Substitutions in a nanobody against a NIPSNAP family protein

The nanobody covers a surface formed by two helical stretches, their adjoining loops and a short piece of strand. The target is a NIPSNAP family containing protein from Deinococci, and the sequence may represent one domain of it.

Target sequence: MLLVRDVFQLHFGKTREALALIQEGRAIERRMGYPLSRVLVDVTGPYYTLVNESEFDSLGQLEAALGQMSQDAEWRQWYERFIPLVREGRREVYRVVE

Starting nanobody (VHH): QVQLVESGGGLVQAGDSLTLSCAASGRTEYTKANGWFRQHPGKEREFVASIKWKGGSTYYADSVKGRFTISRDDVKNMVYLQMNSLKPEDTAVYYCAAALFSKNVVNPGAYAYWGQGTQVTVSS

Here is the predicted structure of the unmutated complex.
């Protein structure tokens, strides 16, 4: 089990707008059969941080899922609306050891 | 990364039975569900049947319940659709599909991989 965190550093003042778009993105993911992601925002640390957290069985499944998303027209239209809100970001991947 | 190849289509009479096969190859370990869809001329693909790998749960469109059975052989990486009591309205191109996850398996949007299709024609 892998835990994937997409950490978005938003432009100042953009959290409300980004959260609204994230709900649209979650609806797209639900249509595509993806497990619901968890959405987090900062309480402390760098201001205007938004984290989308999801789970995958392997790096191979993650890569296949990213390919499926990138080929979906609704997702690409959503992405074009989301990226202007983001100043920078990173992807963190952890192995779950339970 | 996953390739799907359907076979077993053809021309049959109303009331006949037919078995479709789907051979999966490549990185099949990334997938969690299989489905069959069909496309009538000039229409969008419609759901026929699906099977989840874990637990083996099956789902059927109302129009095929009781007549069609989906099954999977995980050793051979084969997916089957047994079609009994065929009707002229079953005439379509049938597609095998594979999904990366086991949620929303009745929706074509959940499927990442698709075969080329096999024609089934049911005459009166």
């Amino acid at each position: 089990m892998l835990l994937v965190r997409d950490v978005f550093q938003l432009h100042f003042g953009k959290t409300r707008e980004a959260l609204a778009l994230i709900q649209e993105g979650r609806a797209i993911e639900r249509r595509m059969g993806y497990p619901l992601s968890r959405v987090l925002v900062d309480v402390t640390g760098p201001y205007y941080t938004l984290v989308n957290e999801s789970e995958f069985d392997s790096l191979g499944q993650l890569e296949a899922a990213l390919g499926q998303m990138s080929q979906d027209a609704e997702w690409r239209q959503w992405y074009e609306r989301f990226i202007p809100l983001v100043r920078e970001g990173r992807r963190e991947v952890y192995r779950v050891v339970e | 990364q996953v390739q799907l190849v359907e076979s077993g289509g053809g021309l049959v009479q109303a009331g006949d039975s037919l078995t479709l096969s789907c051979a999966a190859s490549g990185r099949t370990e990334y997938t969690k569900a299989n489905g069959w869809f069909r496309q009538h001329p000039g229409k969008e693909r419609e759901f026929v049947a699906s099977i989840k790998w874990k637990g083996g749960s099956t789902y059927y469109a109302d129009s095929v319940k009781g007549r069609f059975t989906i099954s999977r052989d995980d050793v051979k990486n084969m997916v089957y659709l047994q079609m009994n009591s065929l009707k002229p309205e079953d005439t379509a191109v049938y597609y095998c599909a594979a999904a990366l996850f086991s949620k929303n398996v009745v929706n074509p949007g959940a499927y990442a991989y698709w075969g080329q299709g096999t024609q089934v024609t049911v005459s009166s």

Numbering is sequential along each chain and follows no antibody scheme. In the starting design, CDR1 residues Tyr30 and Lys32 meet target Gly60, Gln61 and Asp57. CDR3 lies across target Arg30 to Pro35, Phe56 and the helix from Gln61 to Gln68. All structures and binding effects here are computed rather than measured, and may be mistaken. Each round makes substitutions in the template, the best nanobody so far, and is compared with it.

1. K103S with N107W is predicted to weaken binding, and neither is kept. Lys103 lies against target Gly33 and Pro35, whereas the shorter serine reaches only Gly33. Trp107, like the asparagine before it, only grazes target Arg31, so its bulk adds little, although binder Phe101 gains contact with target Gly33.

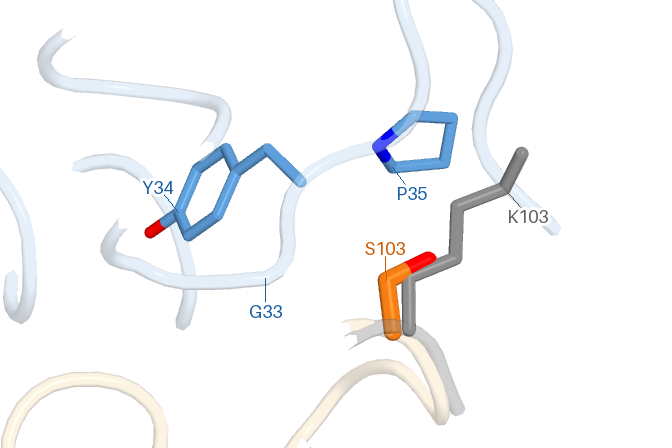
K103S is shown near target Gly33, Tyr34 and Pro35, with the old side chain gray, the new one orange and target residues blue. Here and below, any dashes link polar atoms that lie close in one sampled model; a bond that most other predictions lack is treated as absent in the text.

2. Y30N leaves computed binding about the same, so the template stands. Asparagine keeps the tyrosine's contacts with target Gly60 and Gln61 and adds a hydrogen bond to Ser58. The aromatic ring appears dispensable, and the new bond brings no net benefit.

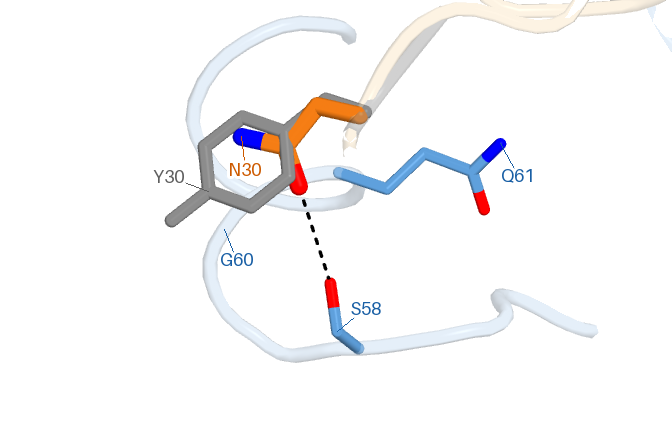
Y30N is shown with target Ser58, Gly60 and Gln61.

3. With N104E and A110F, computed binding goes down sharply, and both are discarded. Asn104 donates hydrogen bonds to the backbone of target Arg30 and Arg31, while Ala110 sits at the fringe of target Arg31 to Gly33 and Gln68. The variant cannot be placed reliably. A charged glutamate cannot donate those bonds and phenylalanine may crowd the site, but either could be responsible.

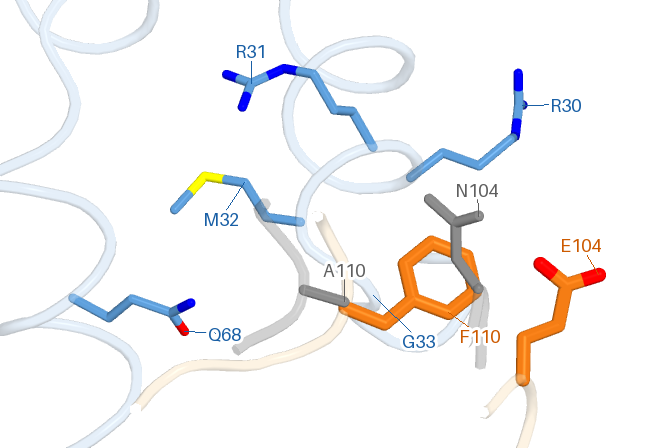
N104E and A110F are shown with target Arg30 to Gly33 and Gln68.

4. K103N with A110P is predicted to strengthen binding, and both enter the template. Asn103 gives up target Pro35 but hydrogen-bonds to the backbone of Gly33. Where alanine makes only glancing contact, Pro110 rests on target Met32 and Gly33 and forms a backbone hydrogen bond to Gln68. Its ring may both fill space and stiffen CDR3, though the two effects of this pair of substitutions are not separated.

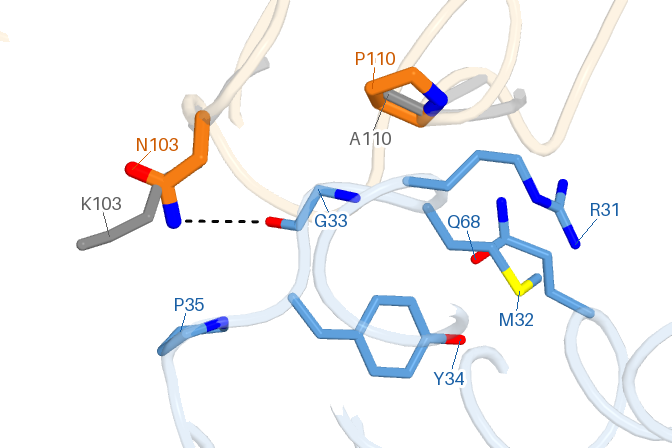
K103N and A110P are shown with target Arg31 to Pro35 and Gln68.

5. L100F is predicted to weaken binding greatly and is not retained. Leu100 sits on target Ala64 and Ala65, with a backbone hydrogen bond to Gln61. With phenylalanine, no dependable binding geometry emerges. Since this substitution is made alone, it suggests that the helix face suits leucine's shape and that hydrophobicity is not enough.

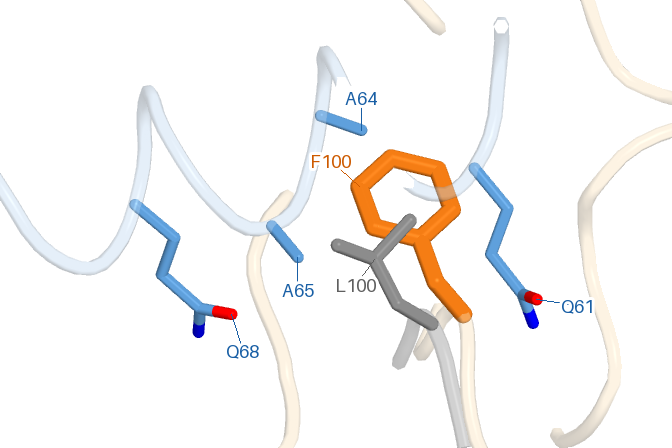
L100F is shown with target Gln61, Ala64, Ala65 and Gln68.

6. Computed binding goes down with N103Y and P110A, which are set aside. Tyr103 trades the hydrogen bond to target Gly33 for packing against Tyr34 and Pro35. Ala110 loses proline's close fit and its bond to target Gln68. This is consistent with a useful proline, although the tyrosine may share the cost.

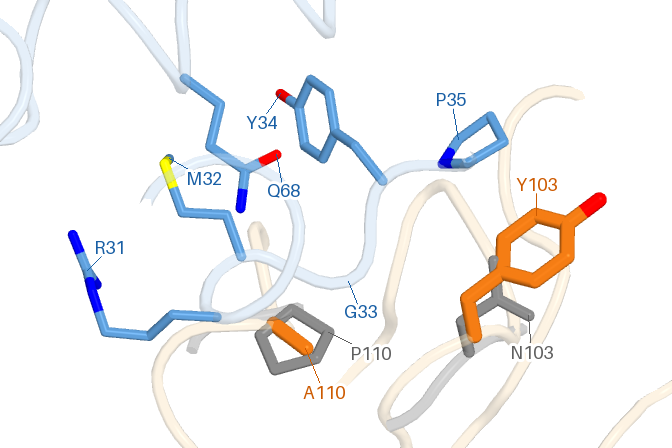
N103Y and P110A are shown with target Arg31 to Pro35 and Gln68.

7. G109S together with Y113R lowers computed binding steeply, and the template is unchanged. Ser109 contacts target Arg31 but lacks glycine's backbone hydrogen bond to Gln68. Tyr113 only brushes target Ala64, and arginine makes no lasting contact. These small changes do not readily explain so large a loss.

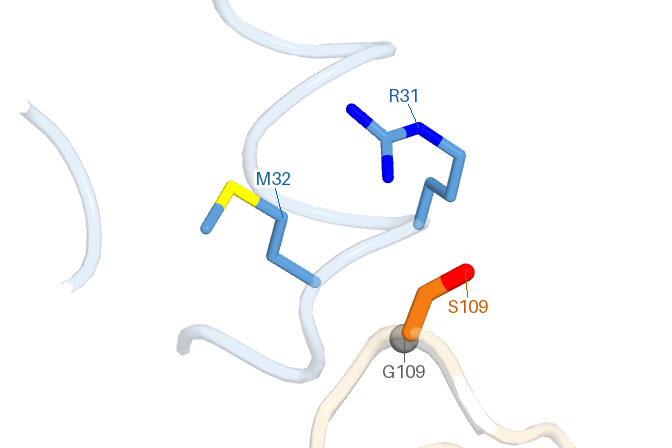
G109S is shown with target Arg31 and Met32.

8. L100N with P110S is predicted to weaken binding severely, so neither is carried forward. The model gives no trustworthy placement for the nanobody. Polar side chains replace both the leucine on target Ala64 and Ala65 and the proline on Met32 and Gly33, plausibly disrupting two nonpolar contacts at once.

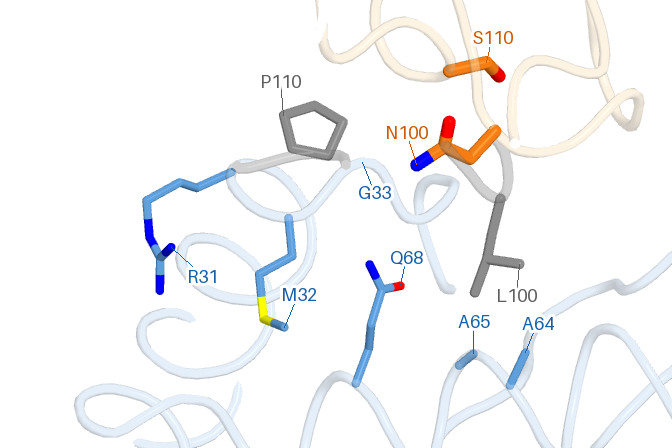
L100N and P110S are shown with target Arg31 to Gly33, Ala64, Ala65 and Gln68.

9. For L100V with N103D, computed binding goes far down, and the pair is dropped. The binding mode is again uncertain. Valine may be too short to cover the target's two alanines, and aspartate lacks the amide donor that Asn103 can offer to the backbone of target Gly33.

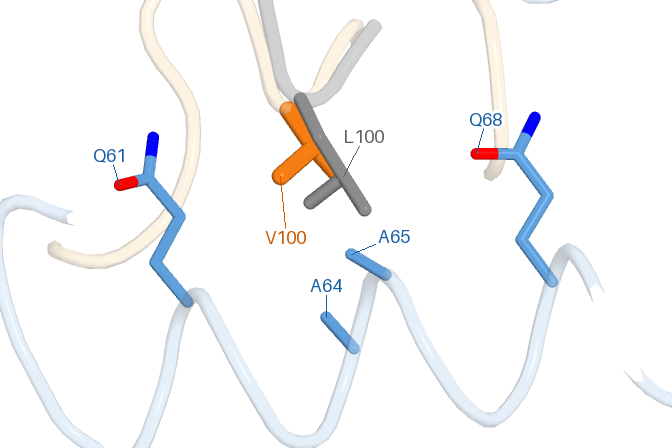
L100V is shown with target Gln61, Ala64, Ala65 and Gln68.

10. With N103R and G109Q, computed binding goes up, and the variant becomes the template. Arg103 loses the hydrogen bond to target Gly33 but spans Gly33 and Pro35, as lysine does in the starting design. Gln109 lies against target Arg31, and its backbone bond to Gln68 is not seen in this model. Binder Asn104 also loses its bond to target Arg30. Added packing by the longer side chains may outweigh these losses.

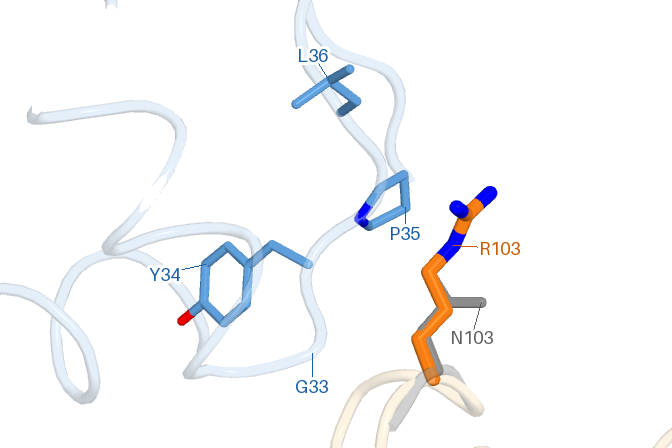
N103R is shown with target Gly33, Tyr34, Pro35 and Leu36.

11. Y30I is predicted to strengthen binding and joins the template. Isoleucine covers target Gly60 and Gln61 as tyrosine does, without the backbone hydrogen bond to Gln61 that Tyr30 makes in the preceding template. The contacts do not explain the gain, though a compact, branched side chain may fit better over the glycine.

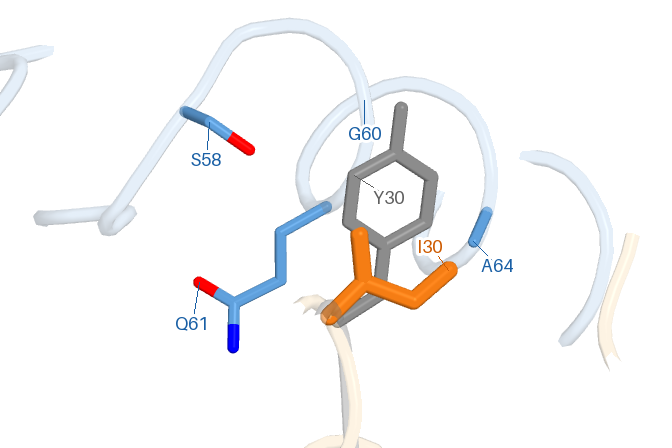
Y30I is shown with target Ser58, Gly60, Gln61 and Ala64.

12. L100I with Y111I brings a large fall in computed binding and is not adopted. Ile100 keeps leucine's contacts and adds packing on target Gln61 and Gln68, while binder position 111 only skims Gln68 with either residue. More contacts are thus no guarantee of improvement. Branching next to the backbone may strain CDR3, or Tyr111 may support the nanobody's own structure.

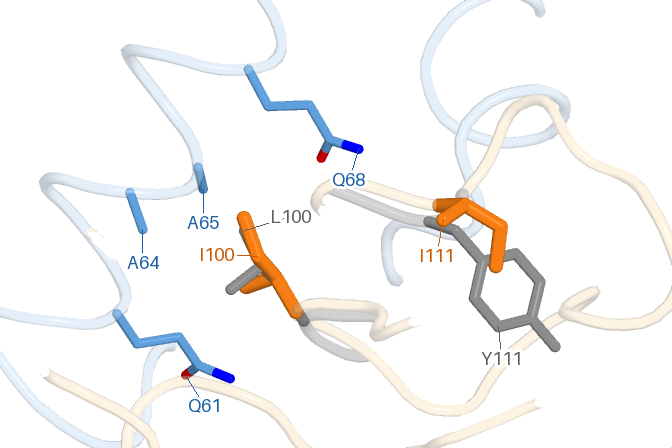
L100I and Y111I are shown with target Gln61, Ala64, Ala65 and Gln68.

13. A112L is predicted to make little difference to binding, and alanine stays. Both side chains rest on target Gln68, and binder Ile30 gains a backbone hydrogen bond to target Gln61. Position 112 seems to have room for extra bulk without profiting from it.

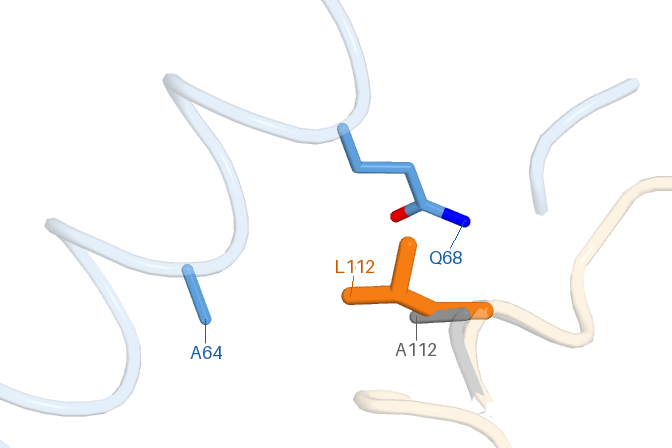
A112L is shown with target Ala64 and Gln68.

14. Combining R103N with A112L leaves computed binding essentially level, and the template holds. Asn103 exchanges target Pro35 for the hydrogen bond to Gly33, and Leu112 still meets Gln68. Binder Ile30 gains its backbone bond to target Gln61, and Lys32 gains packing on target Asp57. As A112L alone is neutral, arginine and asparagine appear comparable at 103, which hints that Gln109 contributes to the gain in round 10.

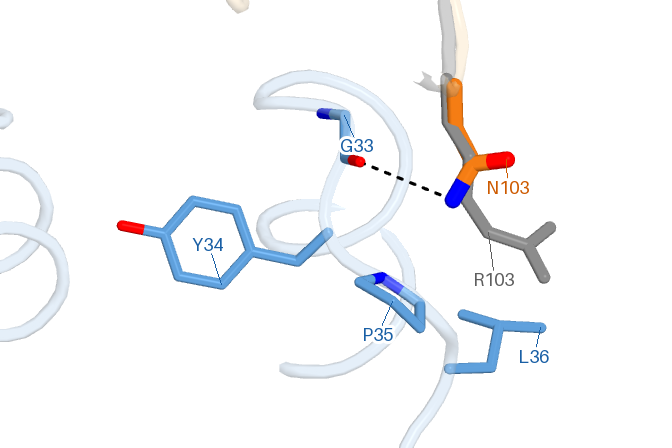
R103N is shown with target Gly33, Tyr34, Pro35 and Leu36.

15. I30L with P110G is predicted to weaken binding, and neither is kept. Leu30 preserves the contacts with target Gly60 and Gln61. Gly110 loses proline's packing on target Met32 and Gly33 and its bond to Gln68. The contact changes point to position 110, though a cost from leucine is not excluded.

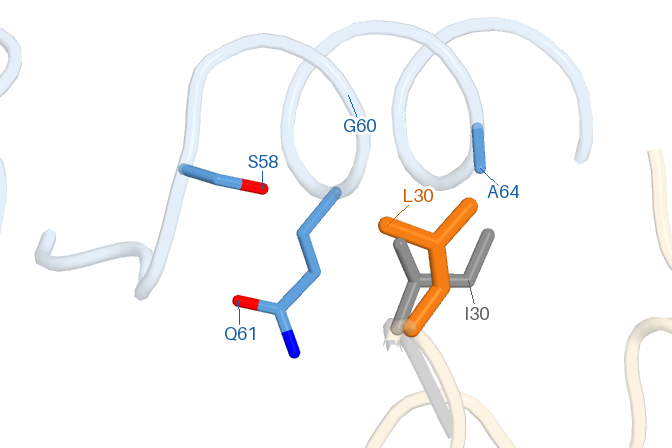
I30L is shown with target Ser58, Gly60, Gln61 and Ala64.

16. Computed binding goes down heavily with F101Y and P110T, leaving the template as it is. Tyr101 keeps target Gly33 to Pro35 but loses Phe56, Gln61 and Ala65, perhaps because its hydroxyl fits poorly in this largely nonpolar site. Thr110 retains target Met32 and the bond to Gln68 but loses Gly33. Binder Asn104 shifts its bond from target Arg31 to Arg30, and new bonds from binder Arg103 and Asn107 to the backbone of target Tyr34 and Arg31, respectively, do not compensate.

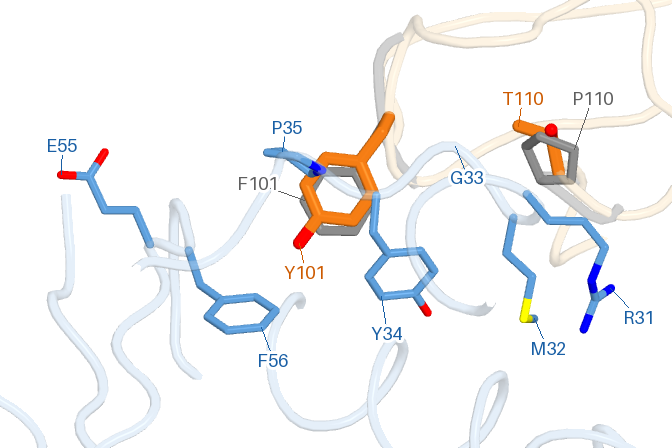
F101Y and P110T are shown with target Arg31 to Pro35, Glu55 and Phe56.

17. K32H with Y111N is predicted to weaken binding drastically and is discarded. No reliable complex is obtained. Lys32 forms a salt bridge with target Asp57 that the shorter, mostly neutral histidine is unlikely to maintain. Tyr111 has little contact with target Gln68, but its replacement could disturb CDR3 and contribute.

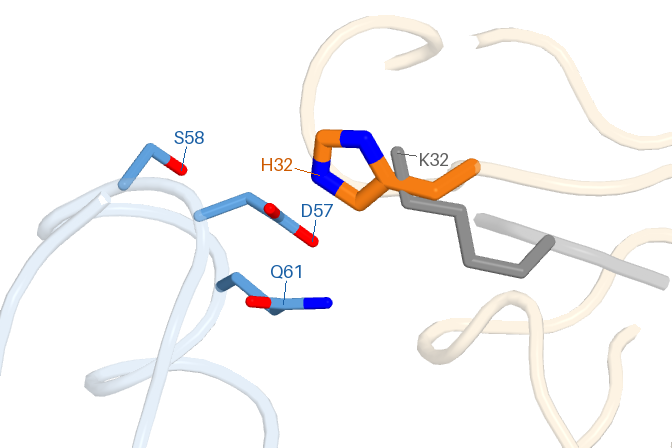
K32H is shown with target Asp57, Ser58 and Gln61.

The best design is the template from round 11, carrying Y30I, K103R, G109Q and A110P. It is predicted to bind far more strongly than the starting nanobody, and its interface is modelled with confidence. In this model, Gln109 contacts target Arg31 and Met32 and does make the backbone hydrogen bond to Gln68.

Final nanobody: QVQLVESGGGLVQAGDSLTLSCAASGRTEITKANGWFRQHPGKEREFVASIKWKGGSTYYADSVKGRFTISRDDVKNMVYLQMNSLKPEDTAVYYCAAALFSRNVVNPQPYAYWGQGTQVTVSS

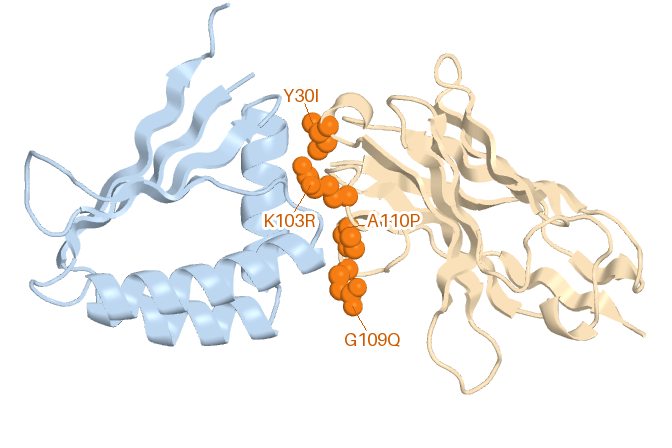
The final complex is shown with the target pale blue, the binder pale orange and side chains that differ from the start as orange spheres.

The predictions favor a nonpolar CDR3 center, with Leu100 on target Ala64 and Ala65, and Phe101 between the target's Gly33 to Pro35 loop, Phe56 and the helix. They also favor proline at 110 against target Met32 and Gly33, glutamine at 109 beside Arg31, and isoleucine at 30 over Gly60 and Gln61. The best design keeps Lys32 paired with target Asp57 and Asn104 bonded to the backbone of Arg31. Position 103 accepts arginine or asparagine, and 112 alanine or leucine.

The clearest substitution to avoid is phenylalanine at 100. Every other variant replacing Leu100, Pro110 or Tyr111 also loses computed binding, as do those replacing Lys32, Phe101, Asn104 or Tyr113, although these come from paired substitutions and individual costs remain uncertain. Overall, the predictions favor well-fitted side chains over simply adding bulk or hydrogen bonds.